Antibody Fv variants against the exodeoxyribonuclease 7 small subunit

The target was the exodeoxyribonuclease 7 small subunit from Actinomycetota: MSESNKDIEAMSYEQARDELVKVVAELETGSVTLEKSMQLWERGEALANRCEKWLSGAREQLEKVSKTKKKGSE

The starting Fv, with its heavy (HC) and light (LC) chains each numbered sequentially, was: VH: QVQLVQSGAEVKKPGSSVKVSCKASGYTSKLYFISWVRQAPGQGLEYLGIILRQNGESNYNEKFKGRVTITADKSTSTAYMELSSLRSEDTAVYYCARIPAFAGLDPDNYYVWGQGTMVTVSS VL: DVVMTQSPLSLPVTLGQPASISCRSSQSLLRSGGITSLYWFQQRPGQSPRRLIYKVSNRFSGVPDRFSGSGSGTDFTLKISRVEAEDVGVYYCMQGPISSPTFGQGTKLEIK

Predicted complex (target, then binder):
Amino acid sequence: MSESNKDIEAMSYEQARDELVKVVAELETGSVTLEKSMQLWERGEALANRCEKWLSGAREQLEKVSKTKKKGSE
Amino acid sequence: QVQLVQSGAEVKKPGSSVKVSCKASGYTSKLYFISWVRQAPGQGLEYLGIILRQNGESNYNEKFKGRVTITADKSTSTAYMELSSLRSEDTAVYYCARIPAFAGLDPDNYYVWGQGTMVTVSS
Amino acid sequence: DVVMTQSPLSLPVTLGQPASISCRSSQSLLRSGGITSLYWFQQRPGQSPRRLIYKVSNRFSGVPDRFSGSGSGTDFTLKISRVEAEDVGVYYCMQGPISSPTFGQGTKLEIK
């Protein structure tokens, strides 16, 4: 269902990572139809994008802390 | 980094068939699609079809249904596109492109194009 | 099928000046999960297509930062901030990449 990928927007990094591993494993079995494989590929891409959003946010937070320390404000 | 190497140029007569190969080398994962696209001289890009390497299932542009067959040999990391009943309008450069699952995490291997294979159909 | 319409189809530009290419889709390219499946390719004369932009605005490795992509829904733009001689070629947008992908007609960028 196309609506199932909307749930990804609320996932934590760990939830998205764990489901991504499951999606990859299912695709690797080779037992799914092309149509199902395309759906799984789309879901996997959305999960990977969610993981990337978490990593980008963490990098931004580390840069903020680093800049604060450099200026000696705290 | 993956590279796609295609078979050499071909000159064909109308009514015959051509089979173009596309071999992946460098970095190869098991989970990817190979997409086939052609470009007639001076024209834009036209999608032919796609194959999932893992299970060998193919899907085709309806325009080419019945004339195009796309296959894969997992042992050699090679995909093939065969176009039958050739006409002069099929004169084009034929490209393959590779699409792994994780563009966002590994864009360096996403949508890499082969060098192209010129197919000329003339009497 | 999703129809992709580019404008202009021919774009003569003076070296060092900006260039802008429009791509419009017949339906929204926004997928669930926040992915918009819009890609840009560059094809220099005599060469195969080259990856430029994925998912609207992300440059592929090795693509100069003078290239940028933007847009949402059905309306997308590729911009080159300062055209260089090596930018000559045809630019294609694409929606896809695996389910019935379609390309724009191409925009030929040339130096006048």

All structures and outcomes here were computed rather than measured, with each effect judged by comparing one predicted interface with another.

The first variant put lysine in place of HC Gly104, a CDR-H3 residue that only grazed target Glu52. It ranked level with the starting design, which remained the incumbent. The lysine lay against Glu52 without forming a salt bridge, so merely bringing opposite charges close apparently offered little.

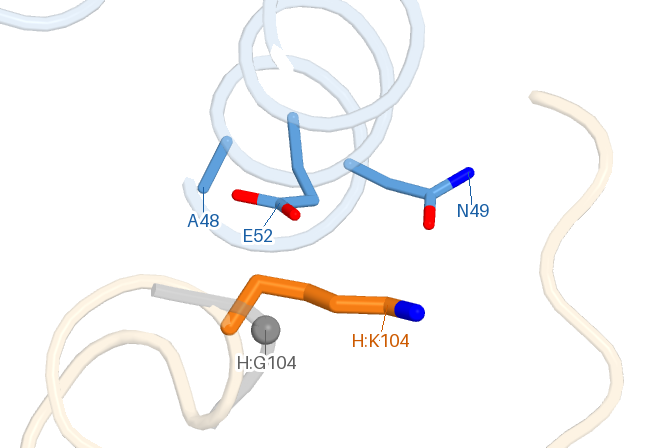
Lysine (orange) in place of HC Gly104 (gray), with target Ala48, Asn49 and Glu52 in blue. Throughout, dashed lines are the polar contacts of just the one model drawn; a bond that most other predictions lack is treated as absent in the text.

Next came tyrosine in place of HC Leu52 in CDR-H2, together with leucine in place of LC Ile98 in CDR-L3. Leu52 had scarcely reached target Leu34 and Ser37, while Ile98 rested on target Met38 and Trp41. The pair was predicted to bind better and became the incumbent. The tyrosine hydrogen-bonded to the backbone of target Leu27 and packed against Leu27 and Ser37, whereas LC Leu98 kept its predecessor's partners. A longer, hydroxyl-tipped side chain filling a gap is a plausible explanation, but neither substitution was tried alone.

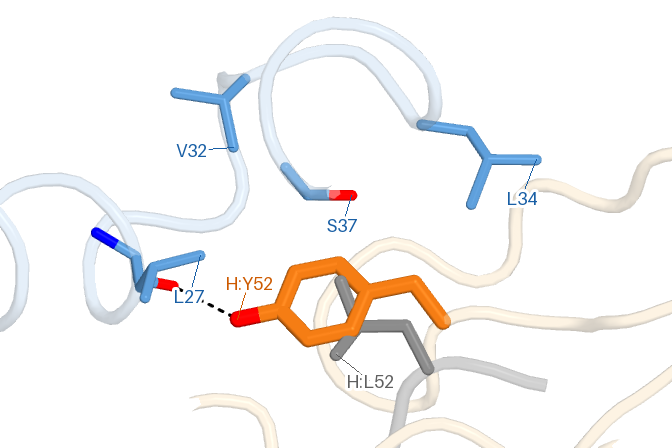
Tyrosine in place of HC Leu52, with target Leu27, Val32, Leu34 and Ser37.

Lysine was then tried in place of HC Ser58, a CDR-H2 residue in marginal contact with target Leu34. The result was a predicted loss, and serine stayed. The lysine engaged Leu34 no more closely, and a few contacts were even gained elsewhere, so the contacts did not explain the drop.

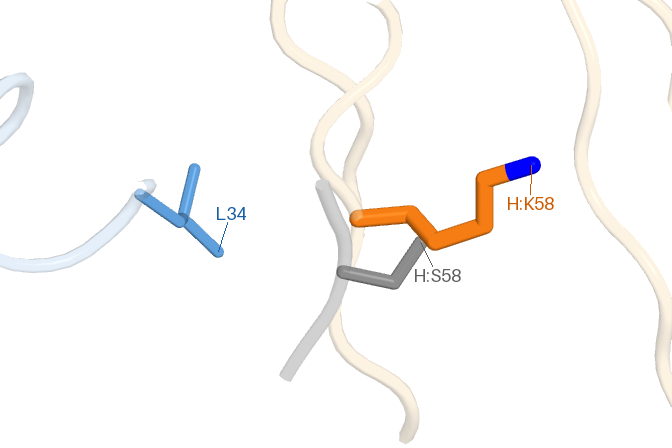
Lysine in place of HC Ser58, with target Leu34.

In CDR-H1, threonine went in place of HC Leu31, which lay against target Leu27 and Glu28. This variant outperformed the incumbent in silico and was carried forward. Threonine kept both partners, and HC Tyr52 now also reached target Gly30, Val32 and Leu34. Removing a bulky hydrophobic group beside an acidic residue may have let the neighboring loop settle more closely.

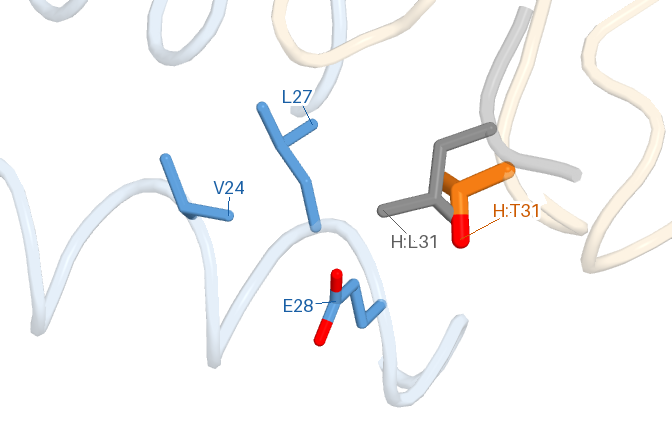
Threonine in place of HC Leu31, with target Val24, Leu27 and Glu28.

Alanine in place of HC Ser58 was combined with valine in place of LC Ile35. The serine skimmed target Leu34, and the isoleucine, in CDR-L1, covered target Glu45, Ala46 and Asn49. Predicted binding was essentially unchanged, and neither substitution was kept. Both new residues reproduced the old contacts, suggesting that these trims were tolerated. Elsewhere, HC Tyr32 took over from HC Thr31 against target Leu27 and Glu28.

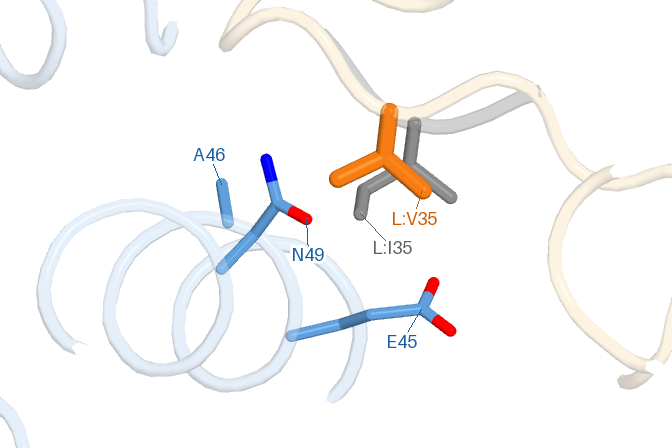
Valine in place of LC Ile35, with target Glu45, Ala46 and Asn49.

Another pairing put isoleucine in place of HC Phe102 in CDR-H3 and asparagine in place of LC Ser32 in CDR-L1. The phenylalanine sat on target Val24, and the serine brushed the target's N-terminal stretch from Glu3 to Lys6. The variant ranked alongside the incumbent and was set aside. Isoleucine contacted target Leu20 and Val24, while asparagine leaned on target Asn5 and Lys6. The patch around Val24 seemed to accept an aliphatic side chain as readily as a ring, although the two substitutions could have offset each other.

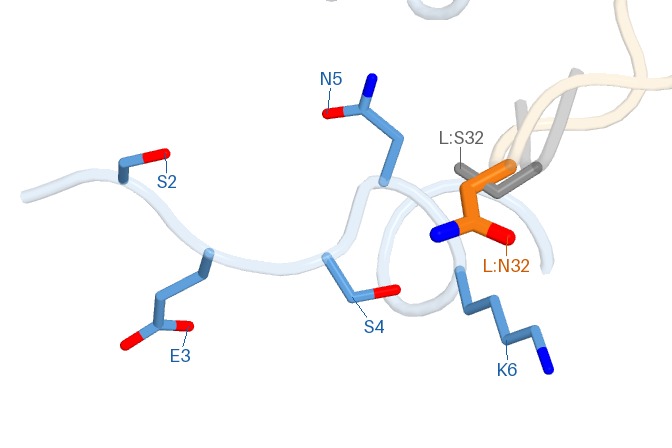
Asparagine in place of LC Ser32, with target Ser2 through Lys6.

Valine in place of LC Ile35 was also examined alone, where isoleucine met target Glu45, Ala46 and Asn49. There was no appreciable predicted gain or loss, so isoleucine remained. Valine reached the same stretch of helix, which implied that isoleucine's extra carbon contributed little.

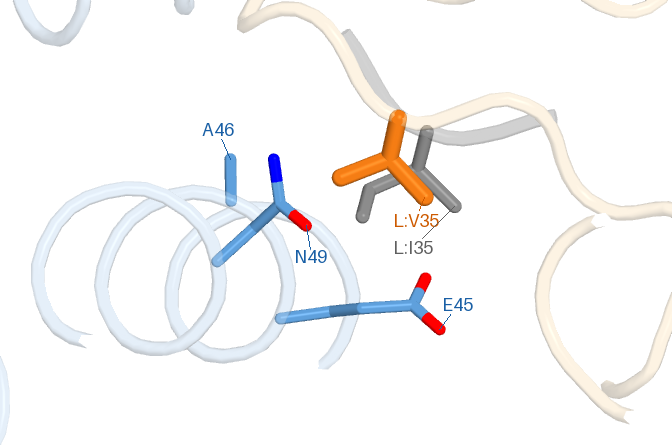
Valine as a single substitution for LC Ile35, with target Glu45, Ala46 and Asn49.

Phenylalanine in place of LC Ile35 brought a larger side chain to that same patch of target Glu45, Ala46 and Asn49. It tied with the incumbent in silico and was not retained. The ring added target Glu42 to its neighbors, but among other shifts the backbone of HC Pro100 lost its hydrogen bond to target Trp41. The position appeared to accommodate hydrophobic residues of quite different sizes without favoring any.

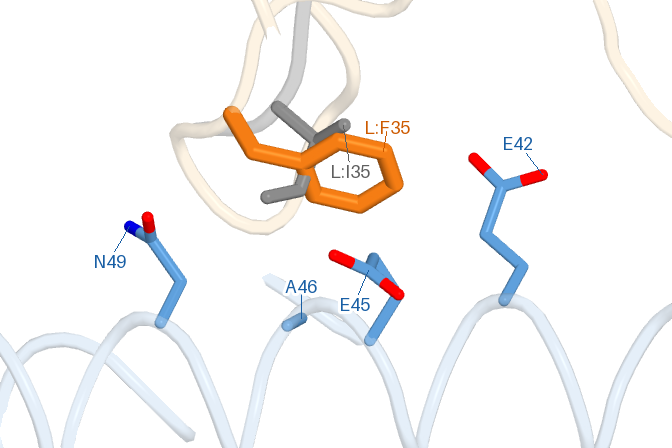
Phenylalanine in place of LC Ile35, with target Glu42, Glu45, Ala46 and Asn49.

The next variant carried serine in place of HC Phe33 in CDR-H1 and histidine in place of HC Asn59 in CDR-H2. The phenylalanine nestled against target Leu34, Ser37 and Trp41, while the asparagine hardly met Leu34. It ranked far lower and was rejected. No reliable bound arrangement emerged, so its contacts could not be read. Stripping an aromatic ring from a largely hydrophobic patch was the likelier cause, though a contribution from the histidine could not be excluded.

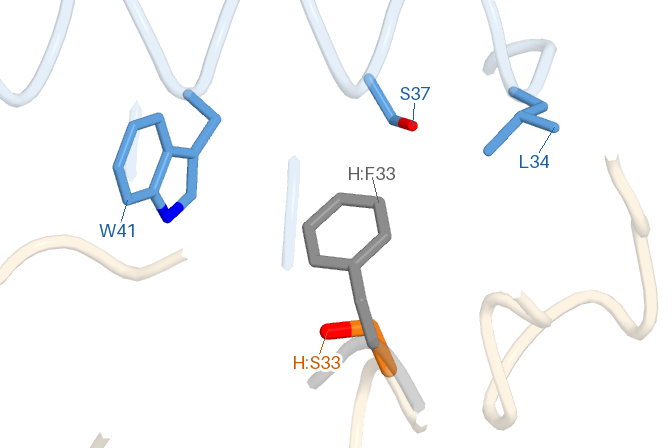
Serine in place of HC Phe33, superimposed on the incumbent's pose, with target Leu34, Ser37 and Trp41.

Threonine was put in place of HC Gly104, whose backbone in this incumbent hydrogen-bonded to target Glu45. The ranking hardly moved, and glycine stayed. Threonine touched target Ala48 and Glu52 and its loop gained other contacts, but HC Ile50 lost target Met38 and HC Ala101 lost target Leu27. As with lysine earlier, a side chain here seemed to add contact without net benefit.

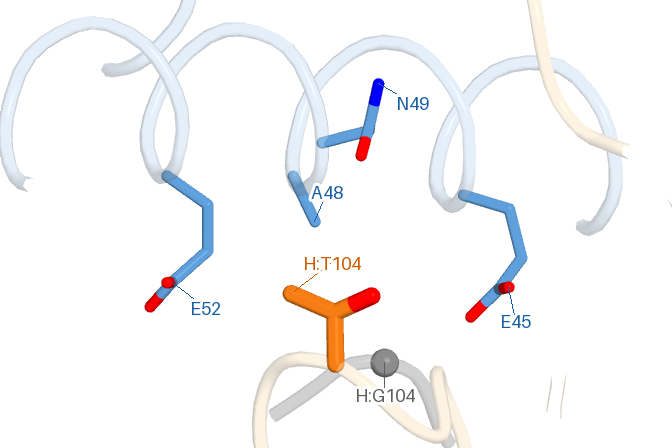
Threonine in place of HC Gly104, with target Glu45, Ala48, Asn49 and Glu52.

Glutamine in place of HC Thr31 altered the residue lying against target Leu27 and Glu28. It was predicted to bind about as well, leaving the incumbent unchanged. Glutamine made no persistent contact, and HC Tyr32 covered both target residues instead, hydrogen-bonding to Glu28. The earlier gain at this position therefore probably owed more to losing leucine than to anything specific to threonine.

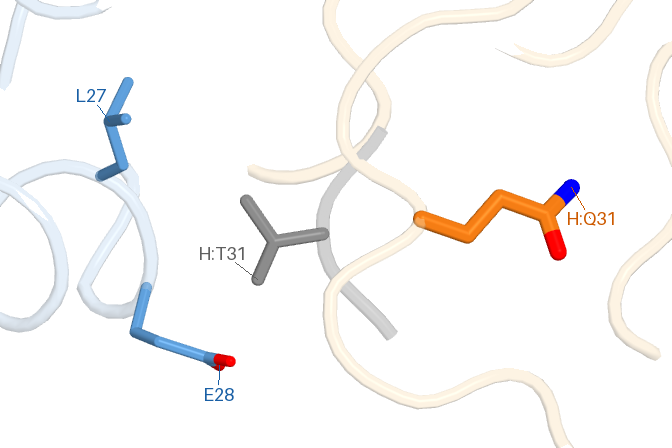
Glutamine in place of HC Thr31, with target Leu27 and Glu28.

Alanine in place of HC Thr31 came with asparagine in place of LC Tyr39 in CDR-L1. The threonine contacted target Leu27 and Glu28, and the tyrosine just reached target Trp41. This combination was neutral in silico and was not adopted. Alanine kept only Glu28, and the asparagine found no stable partner on the target, suggesting that neither original side chain bore much of the interface.

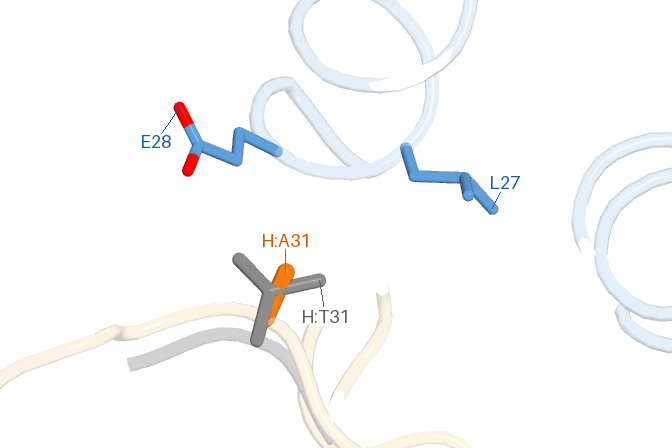
Alanine in place of HC Thr31, with target Leu27 and Glu28.

Also in CDR-L1, tyrosine went in place of LC Ser37, which had no consistent contact with the target. This gave a predicted gain, and the variant became the incumbent. The ring lay across target Trp41, Glu42 and Glu45, and LC Arg31 gained packing against Glu42, its salt-bridge partner. Tyrosine presumably spanned a gap to the helix that serine was too short to cross.

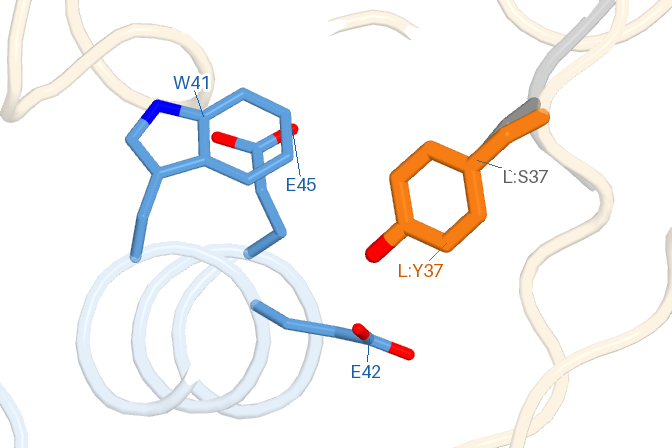
Tyrosine in place of LC Ser37, with target Trp41, Glu42 and Glu45.

In CDR-L2, tyrosine was tried in place of LC Lys55, which formed a salt bridge with target Glu45. The two designs ranked about equally, and lysine was retained. Tyrosine both hydrogen-bonded to Glu45 and rested against it, which plausibly made up for the lost charge pair.

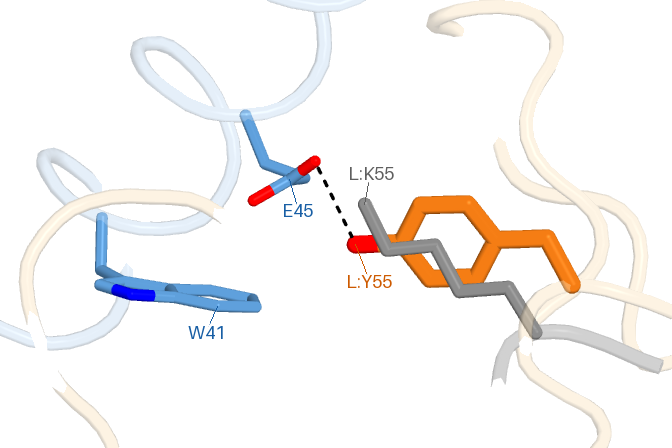
Tyrosine in place of LC Lys55, with target Trp41 and Glu45.

Glycine in place of HC Pro100 changed a CDR-H3 residue whose backbone hydrogen-bonded to target Trp41. Predicted binding held steady, and proline stayed. Contacts shifted around target Leu27 and Glu28, but glycine preserved the bond to Trp41, consistent with an interaction that needed the main chain and not the proline ring.

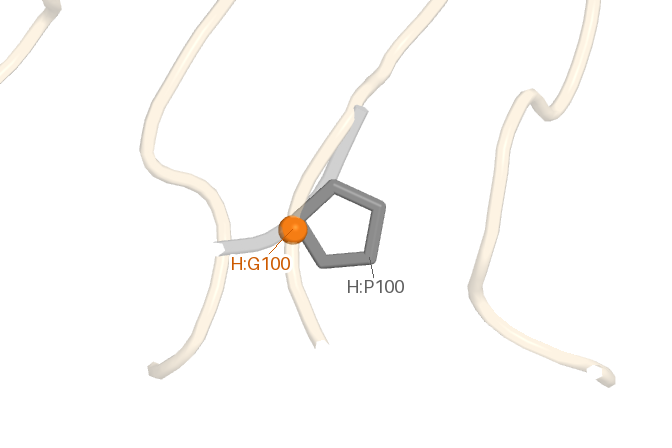
Glycine in place of HC Pro100, with no target residue near enough to be drawn.

The best design overall carried HC Thr31, HC Tyr52, LC Tyr37 and LC Leu98. It ranked far higher than the starting Fv, and its interface was predicted with moderate confidence.

Its sequence was: VH: QVQLVQSGAEVKKPGSSVKVSCKASGYTSKTYFISWVRQAPGQGLEYLGIIYRQNGESNYNEKFKGRVTITADKSTSTAYMELSSLRSEDTAVYYCARIPAFAGLDPDNYYVWGQGTMVTVSS VL: DVVMTQSPLSLPVTLGQPASISCRSSQSLLRSGGITYLYWFQQRPGQSPRRLIYKVSNRFSGVPDRFSGSGSGTDFTLKISRVEAEDVGVYYCMQGPLSSPTFGQGTKLEIK

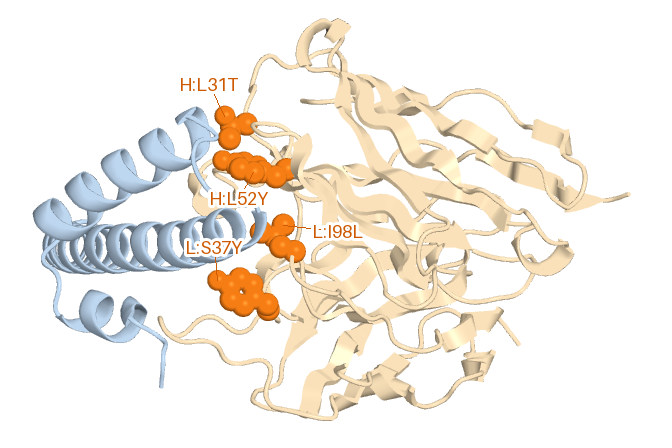
The whole final complex, with the target in pale blue, the binder in pale orange and the side chains that differ from the start as orange spheres.

Taken together, the predictions favored a binder that covered two adjoining target surfaces, the helix end and loop from Leu27 to Leu34 and the helical face from Ser37 to Glu45. Aromatic side chains suited both. HC Tyr52 combined broad packing with a backbone hydrogen bond, HC Phe33 spanned target Leu34, Ser37 and Trp41, and LC Tyr37 covered target Trp41 and the nearby glutamates. Of those three, only LC Tyr37 had its effect isolated. Around them, aliphatic LC Leu98 met target Met38 and Trp41, while polar HC Gln54, Asn55 and Glu57 hydrogen-bonded to the target backbone. Target Glu42 paired with basic LC Arg31, and target Glu45 accepted either lysine or tyrosine at LC position 55.

The predictions argued against leucine at HC position 31, lysine at HC position 58 and, most strongly, serine at HC position 33 together with histidine at HC position 59. Resizing the hydrophobic residue at LC position 35 or adding a side chain at HC position 104 made little difference. Extra contact alone was thus not enough, and the favored designs placed their rings close to target Leu27 and Trp41.